The target was a bacterial DUF1653 domain-containing protein.

Target sequence: MSDDNTASTADGESFGVEPGTYRHFKGARYEVIGVGRHSETEEPYVFYQTTTTPPTSWVRPLVMFVEPVSRDGYEGPRFARVEDAAD

Starting nanobody, numbered sequentially like the target: QVQLVESGGGLVQAGGSLRLSCAASGSFDRILLMGWYRQAPGKERELVAAIVGDGYRKYADSVKGRFTISRDNAKNTVYLQMNSLKPEDTAVYYCNFVVREIISGRRYDYAYWGKGTPVTVSS

Modelled complex:
């Protein structure tokens, strides 16, 4: 499978994207519900929702969720964890 | 602070191979993504390959089967093996790490970029 001694993620590992509030680089906030793998390709996807009532639910590839963005004076991940205190 | 040091670029004939390396120094809690991006003249920067978490590797369709991303976790180093190079692979290649740092008990996610290493594939 992997060539680089990477640990398995088969047990639902979050890839560092744990549930909680994230900010999109344009400013909107979203709640990450969890990370799942596409059952056929094994690609991890982030399941997240708007903060509206009712919420809109979205998924996107985890690579795209955490990818760097350099746009309009911003340099950082597309979605960044909104800081609550780290426990 | 994280600093990235790239190496391995240069001029190569079509059909040839190059291996890029990028080492990260500094302190962080977790790596969310290690990746290689490229930018050809007049084009936007595009993903070439990335590793997320501890294992999933993603490739651009244009390099699948020819390029291999790998890493050495002990050295915080990511590699890109580029085989069967084509003139259309000519670009500046940038390594990128997206990391989580803990500063005064708070978590912050940052993206760091290398300075870029030119790759020229001649026909």
């Amino acid at each position: 499978m992997s060539d680089d001694n990477t640990a398995s993620t088969a047990d639902g590992e979050s890839f560092g994207v744990e549930p909680g509030t994230y900010r999109h680089f344009k400013g909107a906030r979203y709640e990450v519900i969890g990370v799942g793998r596409h059952s056929e390709t094994e690609e991890p996807y982030v399941f997240y929702q708007t903060t509206t009532t009712p919420p809109t639910s979205w998924v996107r590839p985890l690579v795209m969720f955490v990818e760097p963005v350099s746009r309009d004076g911003y340099e950082g991940p597309r979605f960044a964890r909104v800081e609550d205190a780290a426990d | 602070q994280v600093q990235l040091v790239e190496s391995g670029g240069g001029l190569v004939q079509a059909g040839g191979s190059l291996r890029l390396s990028c080492a990260a120094s500094g302190s962080f809690d977790r790596i969310l993504l290690m990746g290689w991006y490229r930018q050809a003249p007049g084009k936007e920067r595009e993903l070439v390959a990335a590793i997320v978490g501890d294992g999933y590797r993603k490739y651009a369709d244009s390099v699948k089967g020819r390029f291999t991303i790998s890493r050495d976790n002990a050295k915080n180093t990511v590699y890109l093996q580029m085989n069967s190079l084509k003139p259309e692979d000519t670009a500046v290649y940038y390594c990128n790490f997206v990391v989580r740092e803990i500063i005064s008990g708070r978590r912050y996610d940052y993206a760091y970029w290398g300075k870029g290493t030119p790759v020229t594939v001649s026909s």

All structures and binding effects described here were computed, not measured.

## Variant 1: N96Q/G105A

In terms of predicted binding, N96Q/G105A was a step backward from the parent, the starting nanobody. In CDR3, Gln96 lay against target Pro68 just as Asn96 had, while position 105 made no lasting contact as either glycine or alanine. These contacts did not explain the decline.

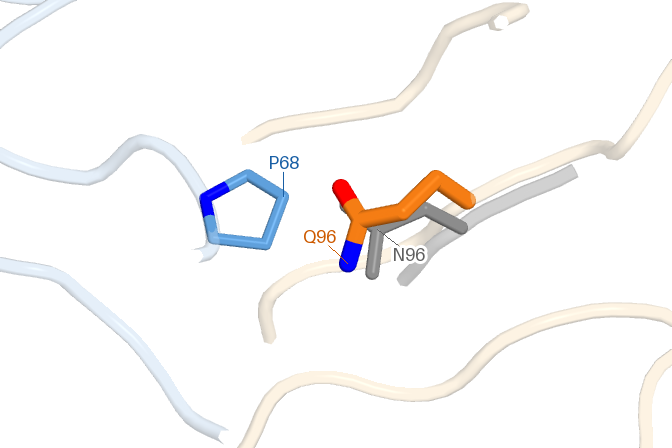
N96Q beside target Pro68, with the old side chain gray, the new one orange and target residues blue. Throughout, dashed lines are the polar contacts of just the one model drawn; the description keeps to bonds found in a majority of the models.

## Variant 2: Y56G/K58L

Y56G/K58L was expected to weaken the complex greatly. In the parent's CDR2, Tyr56 rested on target Glu42, Glu43 and Pro44, while Lys58 formed a salt bridge with Glu43 and touched Val63. The variant could not be placed reliably on the target. Losing both the ring and the positive charge probably removed an anchor on this acidic strand.

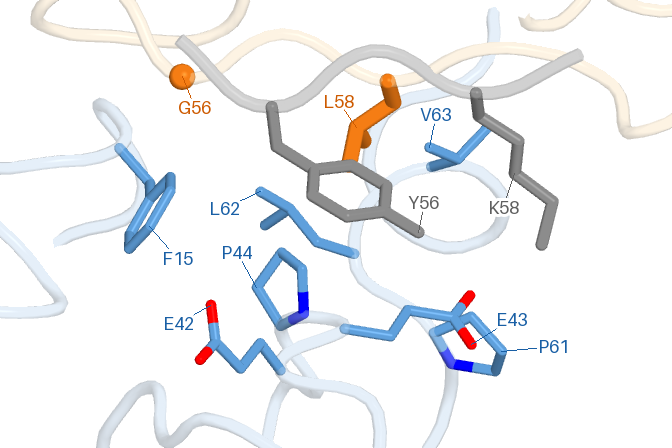
Y56G and K58L near target Glu42, Glu43, Pro44 and Val63.

## Variant 3: V52T/R106F

Carrying V52T/R106F, the nanobody was predicted to bind more strongly than the parent. In CDR2, Val52 had touched target Leu62 and Val63; the similarly sized but more polar Thr52 kept only Leu62. In CDR3, position 106 moved from target Glu83 to Ala85.

The gain may have come from nearby, where the binder's Arg100, Arg107 and Asp109 made new contacts with target Tyr22, Asp84 and Arg81, respectively. This variant became the parent.

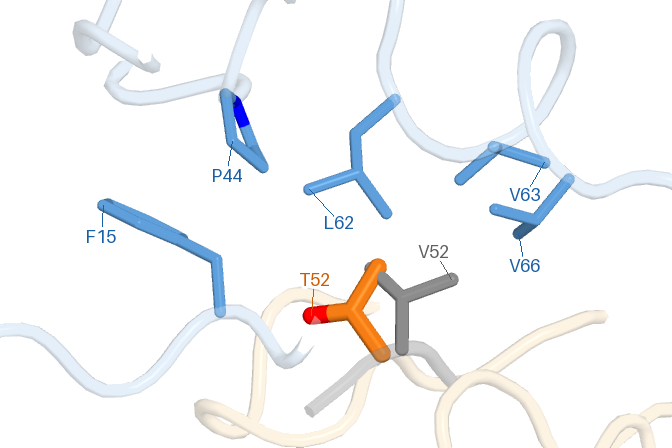
V52T near target Leu62, Val63 and Val66.

## Variant 4: R100I/Y110R

The binder bearing R100I/Y110R was modelled to hold the target better than the parent did. Arg100 in CDR3 had hydrogen-bonded to target Tyr22 and the Gly16 backbone and paired with Glu18, but it also sat near the positive Arg81. Ile100 simply packed against Gly16, and the binder's Arg107 took over the backbone bond. Position 110 only grazed target Pro77, before and after.

Relief of charge repulsion may have outweighed the lost polar contacts, though neither replacement was tested alone. Both were carried forward.

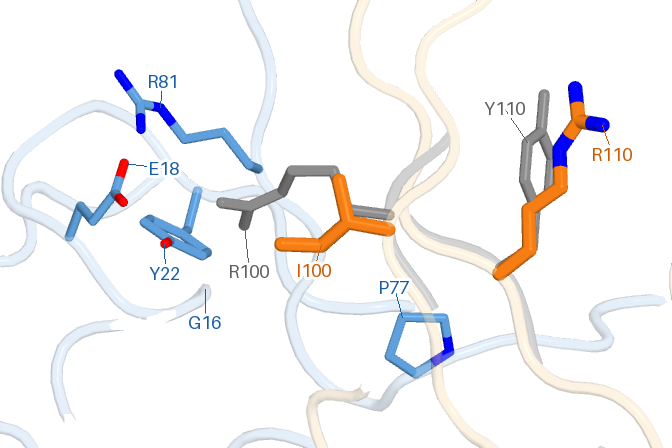
R100I and Y110R with target Gly16, Glu18, Tyr22, Pro77 and Arg81.

## Variant 5: N96F/F106R

The N96F/F106R variant was predicted to show stronger binding than the parent. Phe96 met target Pro68 as asparagine had, but an aromatic face generally suits a proline ring better than an amide does. Phe106 had by now lost steady contact, and the restored arginine only brushed the target's tail, so position 96 seemed the likelier contributor.

The binder's framework Tyr37 also gained a hydrogen bond to target Glu67, while its Leu32 reached Val66 and its Ala111 regained Pro68. This became the new parent.

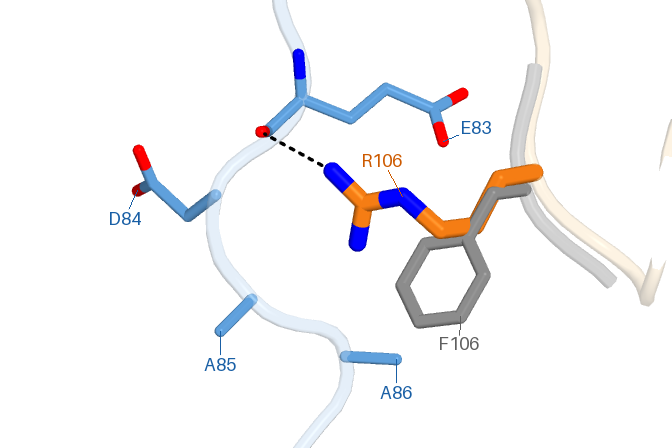
F106R beside target Glu83, Asp84, Ala85 and Ala86.

## Variant 6: T52I/A111L

Computation placed T52I/A111L about level with the parent. Thr52 now scarcely touched the target helix at Leu62 and Val63, whereas Ile52 reached Phe15 and Pro44. In CDR3, Leu111 added target Glu75 to alanine's contacts with Pro68 and Gly76. The binder's Leu32 lost target Val66 and its Tyr37 lost the bond to Glu67, perhaps offsetting the added packing. The parent was kept.

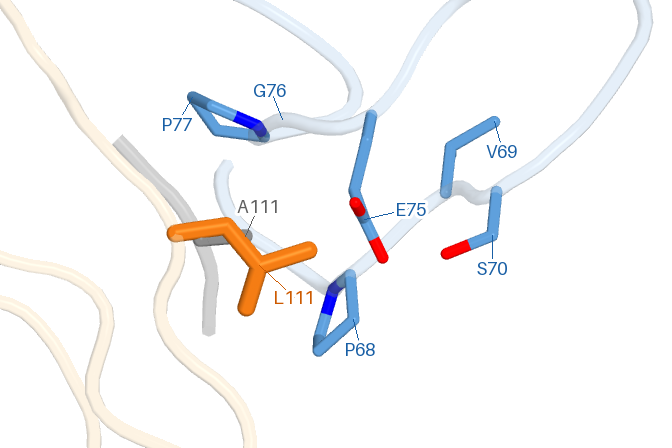
A111L against target Pro68, Glu75 and Gly76.

## Variant 7: T52V/F96N

For predicted binding, the double reversion T52V/F96N was a step down from the parent. Val52 packed more fully on target Leu62 and Val63, and Asn96 still met Pro68. However, the binder's Leu32, Tyr37 and Asp109 lost contacts with target Val66, Glu67 and Arg81, respectively. The result fitted a preference for an aromatic ring at 96, without excluding a benefit from Thr52.

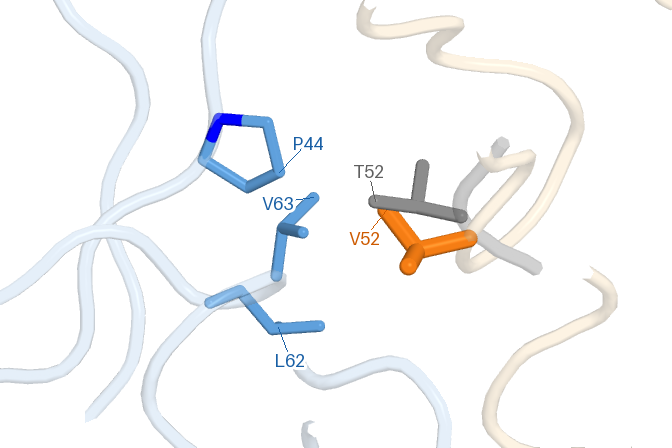
T52V near target Pro44, Leu62 and Val63.

## Variant 8: D54K/R107N

D54K/R107N was expected to loosen the complex. Asp54 in CDR2 had formed a salt bridge with target Arg37, which the positive lysine could not keep, although it still touched Phe15. Arg107 had linked target Gly16, Glu18, Arg81 and Glu83, whereas the shorter, neutral Asn107 held only Glu83. Each replacement removed a salt bridge, so either could have caused the decline.

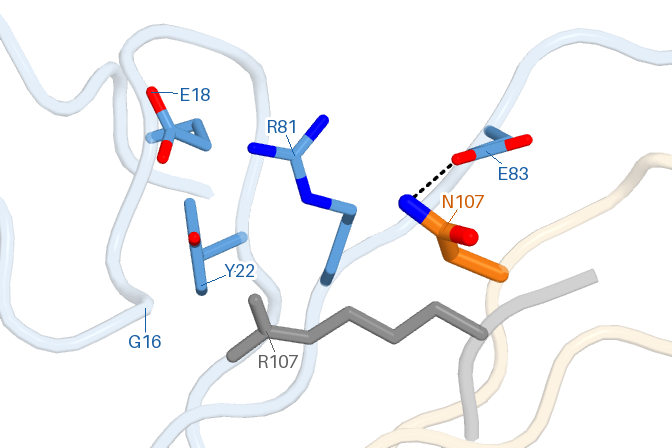
R107N with target Gly16, Glu18, Arg81 and Glu83.

## Variant 9: T52L/D109N

With T52L/D109N, the nanobody was predicted to be a much weaker binder than the parent. Leu52 reached target Phe15, Pro44 and Val63. In CDR3, Asn109 hydrogen-bonded to the backbone of target Phe79 and Arg81, but lacked aspartate's packing on Ala80 and Arg81, as well as its negative charge.

The binder shifted, and its Val98 left target Pro68 and Pro77. The new contacts apparently did not compensate for this rearrangement.

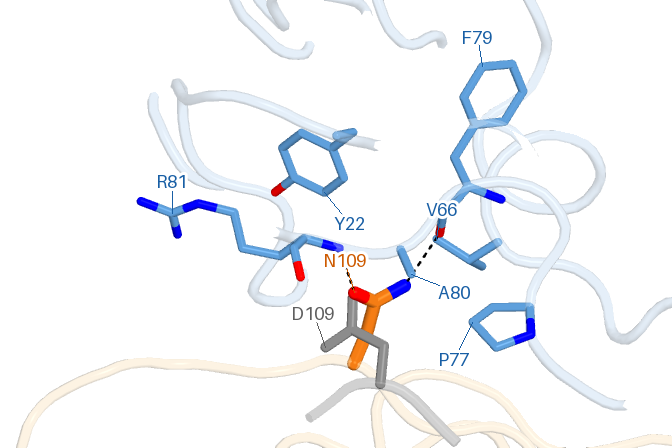
D109N near target Phe79, Ala80 and Arg81.

## Variant 10: R107G/A111H

The binder bearing R107G/A111H was modelled to stick far less well than the parent. Gly107 had no side chain to reach target Gly16 or Glu18 and made only a backbone bond to Arg81. His111 stayed on target Pro68, touched Pro77 and bonded to the Val66 backbone. The binder again shifted, with its Val98 leaving both target prolines. As in variant 8, the loss of Arg107 was a plausible cause.

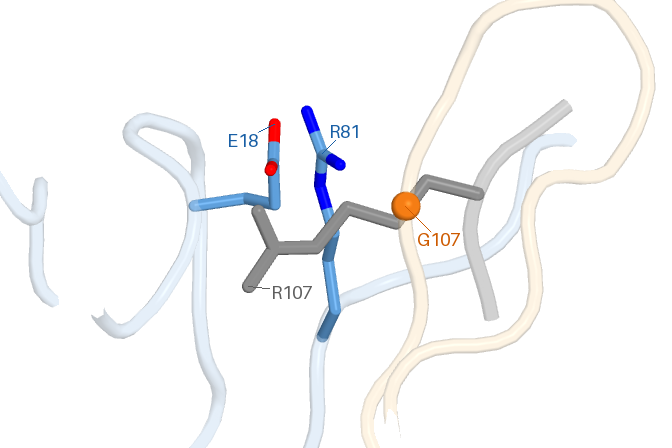
R107G near target Glu18 and Arg81, with the old binder laid onto the new pose.

## Variant 11: L32F/K58D

Predicted binding for L32F/K58D was far weaker than for the parent. In CDR1, Phe32 kept leucine's contacts with target Gly16 and Val66 and added Val17. Asp58 lost the salt bridge to target Glu43 and hardly reached Val63. The binder moved, and its Arg107 lost the backbone bond to target Glu83. A negative charge facing the acidic strand was probably unfavorable, though the bulkier Phe32 may have contributed.

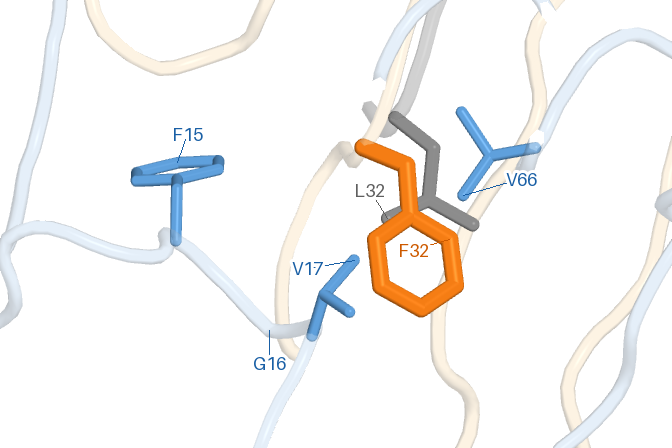
L32F among target Phe15, Gly16, Val17 and Val66.

## Variant 12: L32F/V98P

Computation put L32F/V98P far below the parent. Phe32 added target Phe15 to the contacts with Gly16 and Val66. Val98 in CDR3 had packed on target Pro68 and Pro77, but Pro98 touched only Val66, and the binder's Leu33 lost its hold on that residue. Proline restricts the backbone and lacks an amide hydrogen, so it may have distorted the base of CDR3. Phe32 remained a suspect too.

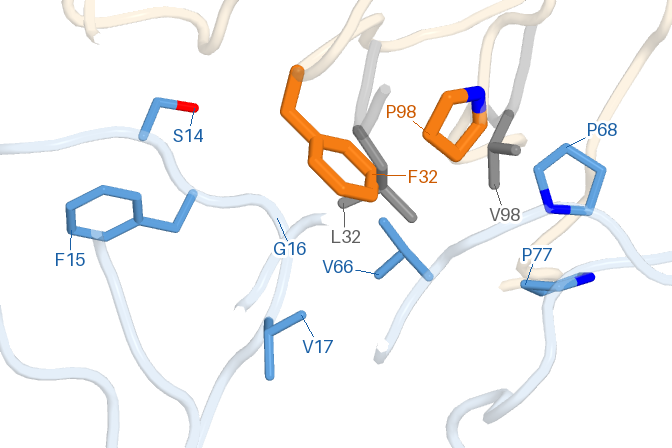
L32F and V98P with target Phe15, Gly16, Val66, Pro68 and Pro77.

## Variant 13: L33S/A111V

In predicted binding, L33S/A111V was a setback relative to the parent. Leu33 in CDR1 had covered target Val63 and Val66, whereas Ser33 offered only a hydrogen bond to the Val66 backbone. Val111 kept alanine's contacts and added target Pro77, while the binder's Val98 lost that proline. A small polar side chain was probably a poor substitute for leucine on the hydrophobic helix.

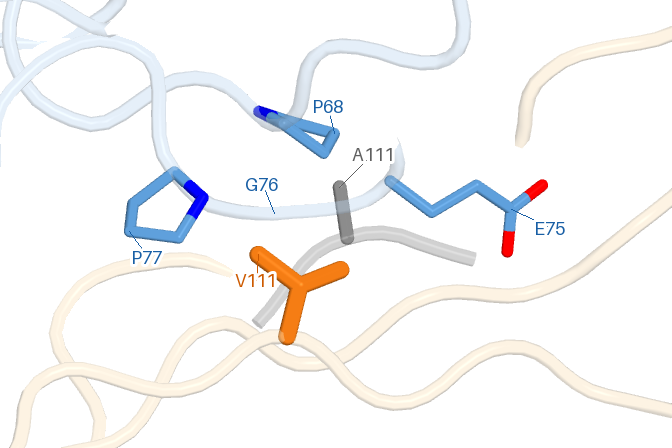
A111V against target Pro68, Gly76 and Pro77.

## Variant 14: G53S/D54E

G53S/D54E was expected to leave the strength of the complex about unchanged. In CDR2, Gly53 had only skimmed target Ser14, and Ser53 made no steady contact. Glu54 stayed on target Phe15 but lost the salt bridge to Arg37. That bridge therefore looked dispensable here, which pointed toward R107N as the costlier replacement in variant 8. The parent was retained.

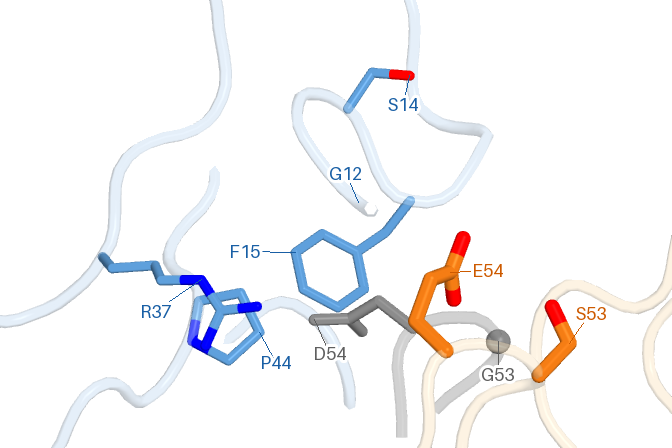
G53S and D54E near target Ser14, Phe15 and Arg37.

## Variant 15: T52W/K58H

Carrying T52W/K58H, the nanobody was predicted to bind far more weakly than the parent. Trp52 spread over target Phe15, Leu62, Val63 and Val66. His58, mostly uncharged at neutral pH, kept target Val63 but lost the Glu43 salt bridge. The binder's Tyr56 also left target Glu42 and Glu43, and its Leu33 left Val63. The large indole may have crowded its neighbors just as the charge pairing disappeared.

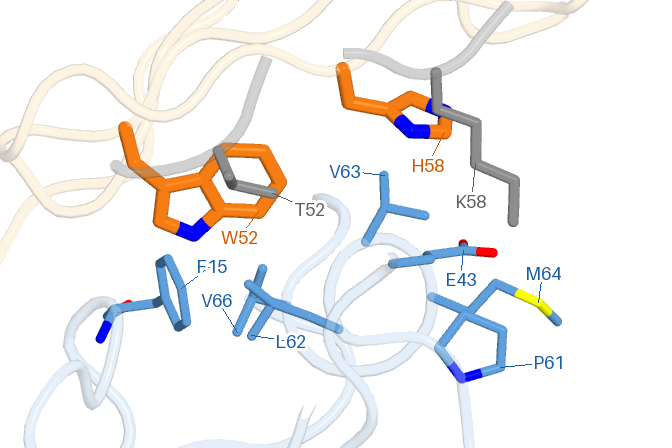
T52W and K58H with target Phe15, Glu43, Leu62, Val63 and Val66.

## Variant 16: L33G/D109Y

The binder bearing L33G/D109Y was modelled to grip the target less well than the parent. Gly33 gave up leucine's packing on target Val63 and Val66. Tyr109 lay against target Pro77, Ala80 and Arg81 but lost the hydrogen bond to the Arg81 backbone. The pose changed, and the binder's Arg107 lost contacts with target Gly16 and Arg81. Both replacements removed plausible supports, and their effects could not be separated.

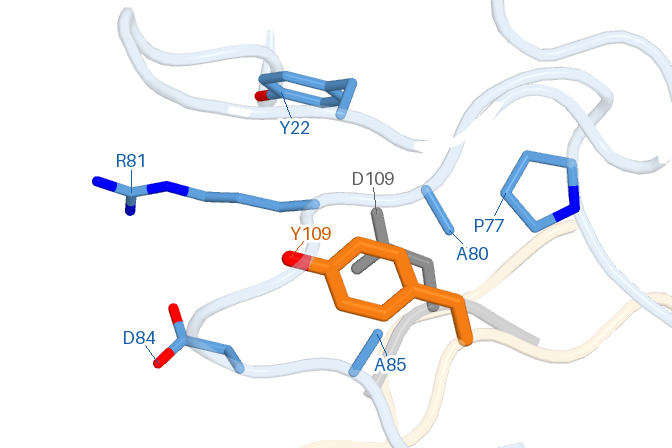
D109Y near target Pro77, Ala80 and Arg81.

## What the predictions favored

The best design was variant 5, which carried V52T/N96F/R100I/Y110R, with position 106 back at its original arginine. Its interface was modelled with confidence, and its predicted binding was far better than that of the starting nanobody.

Best design: QVQLVESGGGLVQAGGSLRLSCAASGSFDRILLMGWYRQAPGKERELVAAITGDGYRKYADSVKGRFTISRDNAKNTVYLQMNSLKPEDTAVYYCFFVVIEIISGRRYDRAYWGKGTPVTVSS

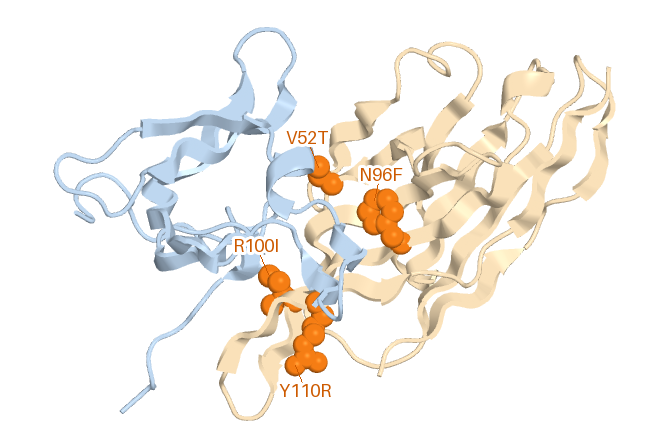
The whole final complex, with the target pale blue, the binder pale orange and side chains that differ from the start as orange spheres.

Because replacements came in pairs, preferences at single positions remained inferences. The predictions favored hydrophobic cover on two target patches. Pro68 was surrounded by the binder's Tyr37, Phe96, Val98, Ala111 and Trp113, with an aromatic ring apparently preferred at 96. The helix bearing Val63 and Val66 suited leucine at binder positions 32 and 33.

Around these patches, the predictions favored matched charges and backbone bonds. The binder's Lys58 and aromatic Tyr56 held the acidic strand at target Glu43, and every variant lacking Lys58 fared far worse. Its Arg107 linked target Gly16, Glu18 and Glu83, its Asp109 bonded to the Arg81 backbone, and a neutral Ile100 avoided an extra positive charge near that arginine.

The changes to avoid were loss of charge at binder positions 58, 107 or 109, small residues at 33, proline at 98 and, less certainly, phenylalanine at 32 or leucine or tryptophan at 52. Larger side chains often touched more of the target, but the predictions favored keeping the existing anchors in place.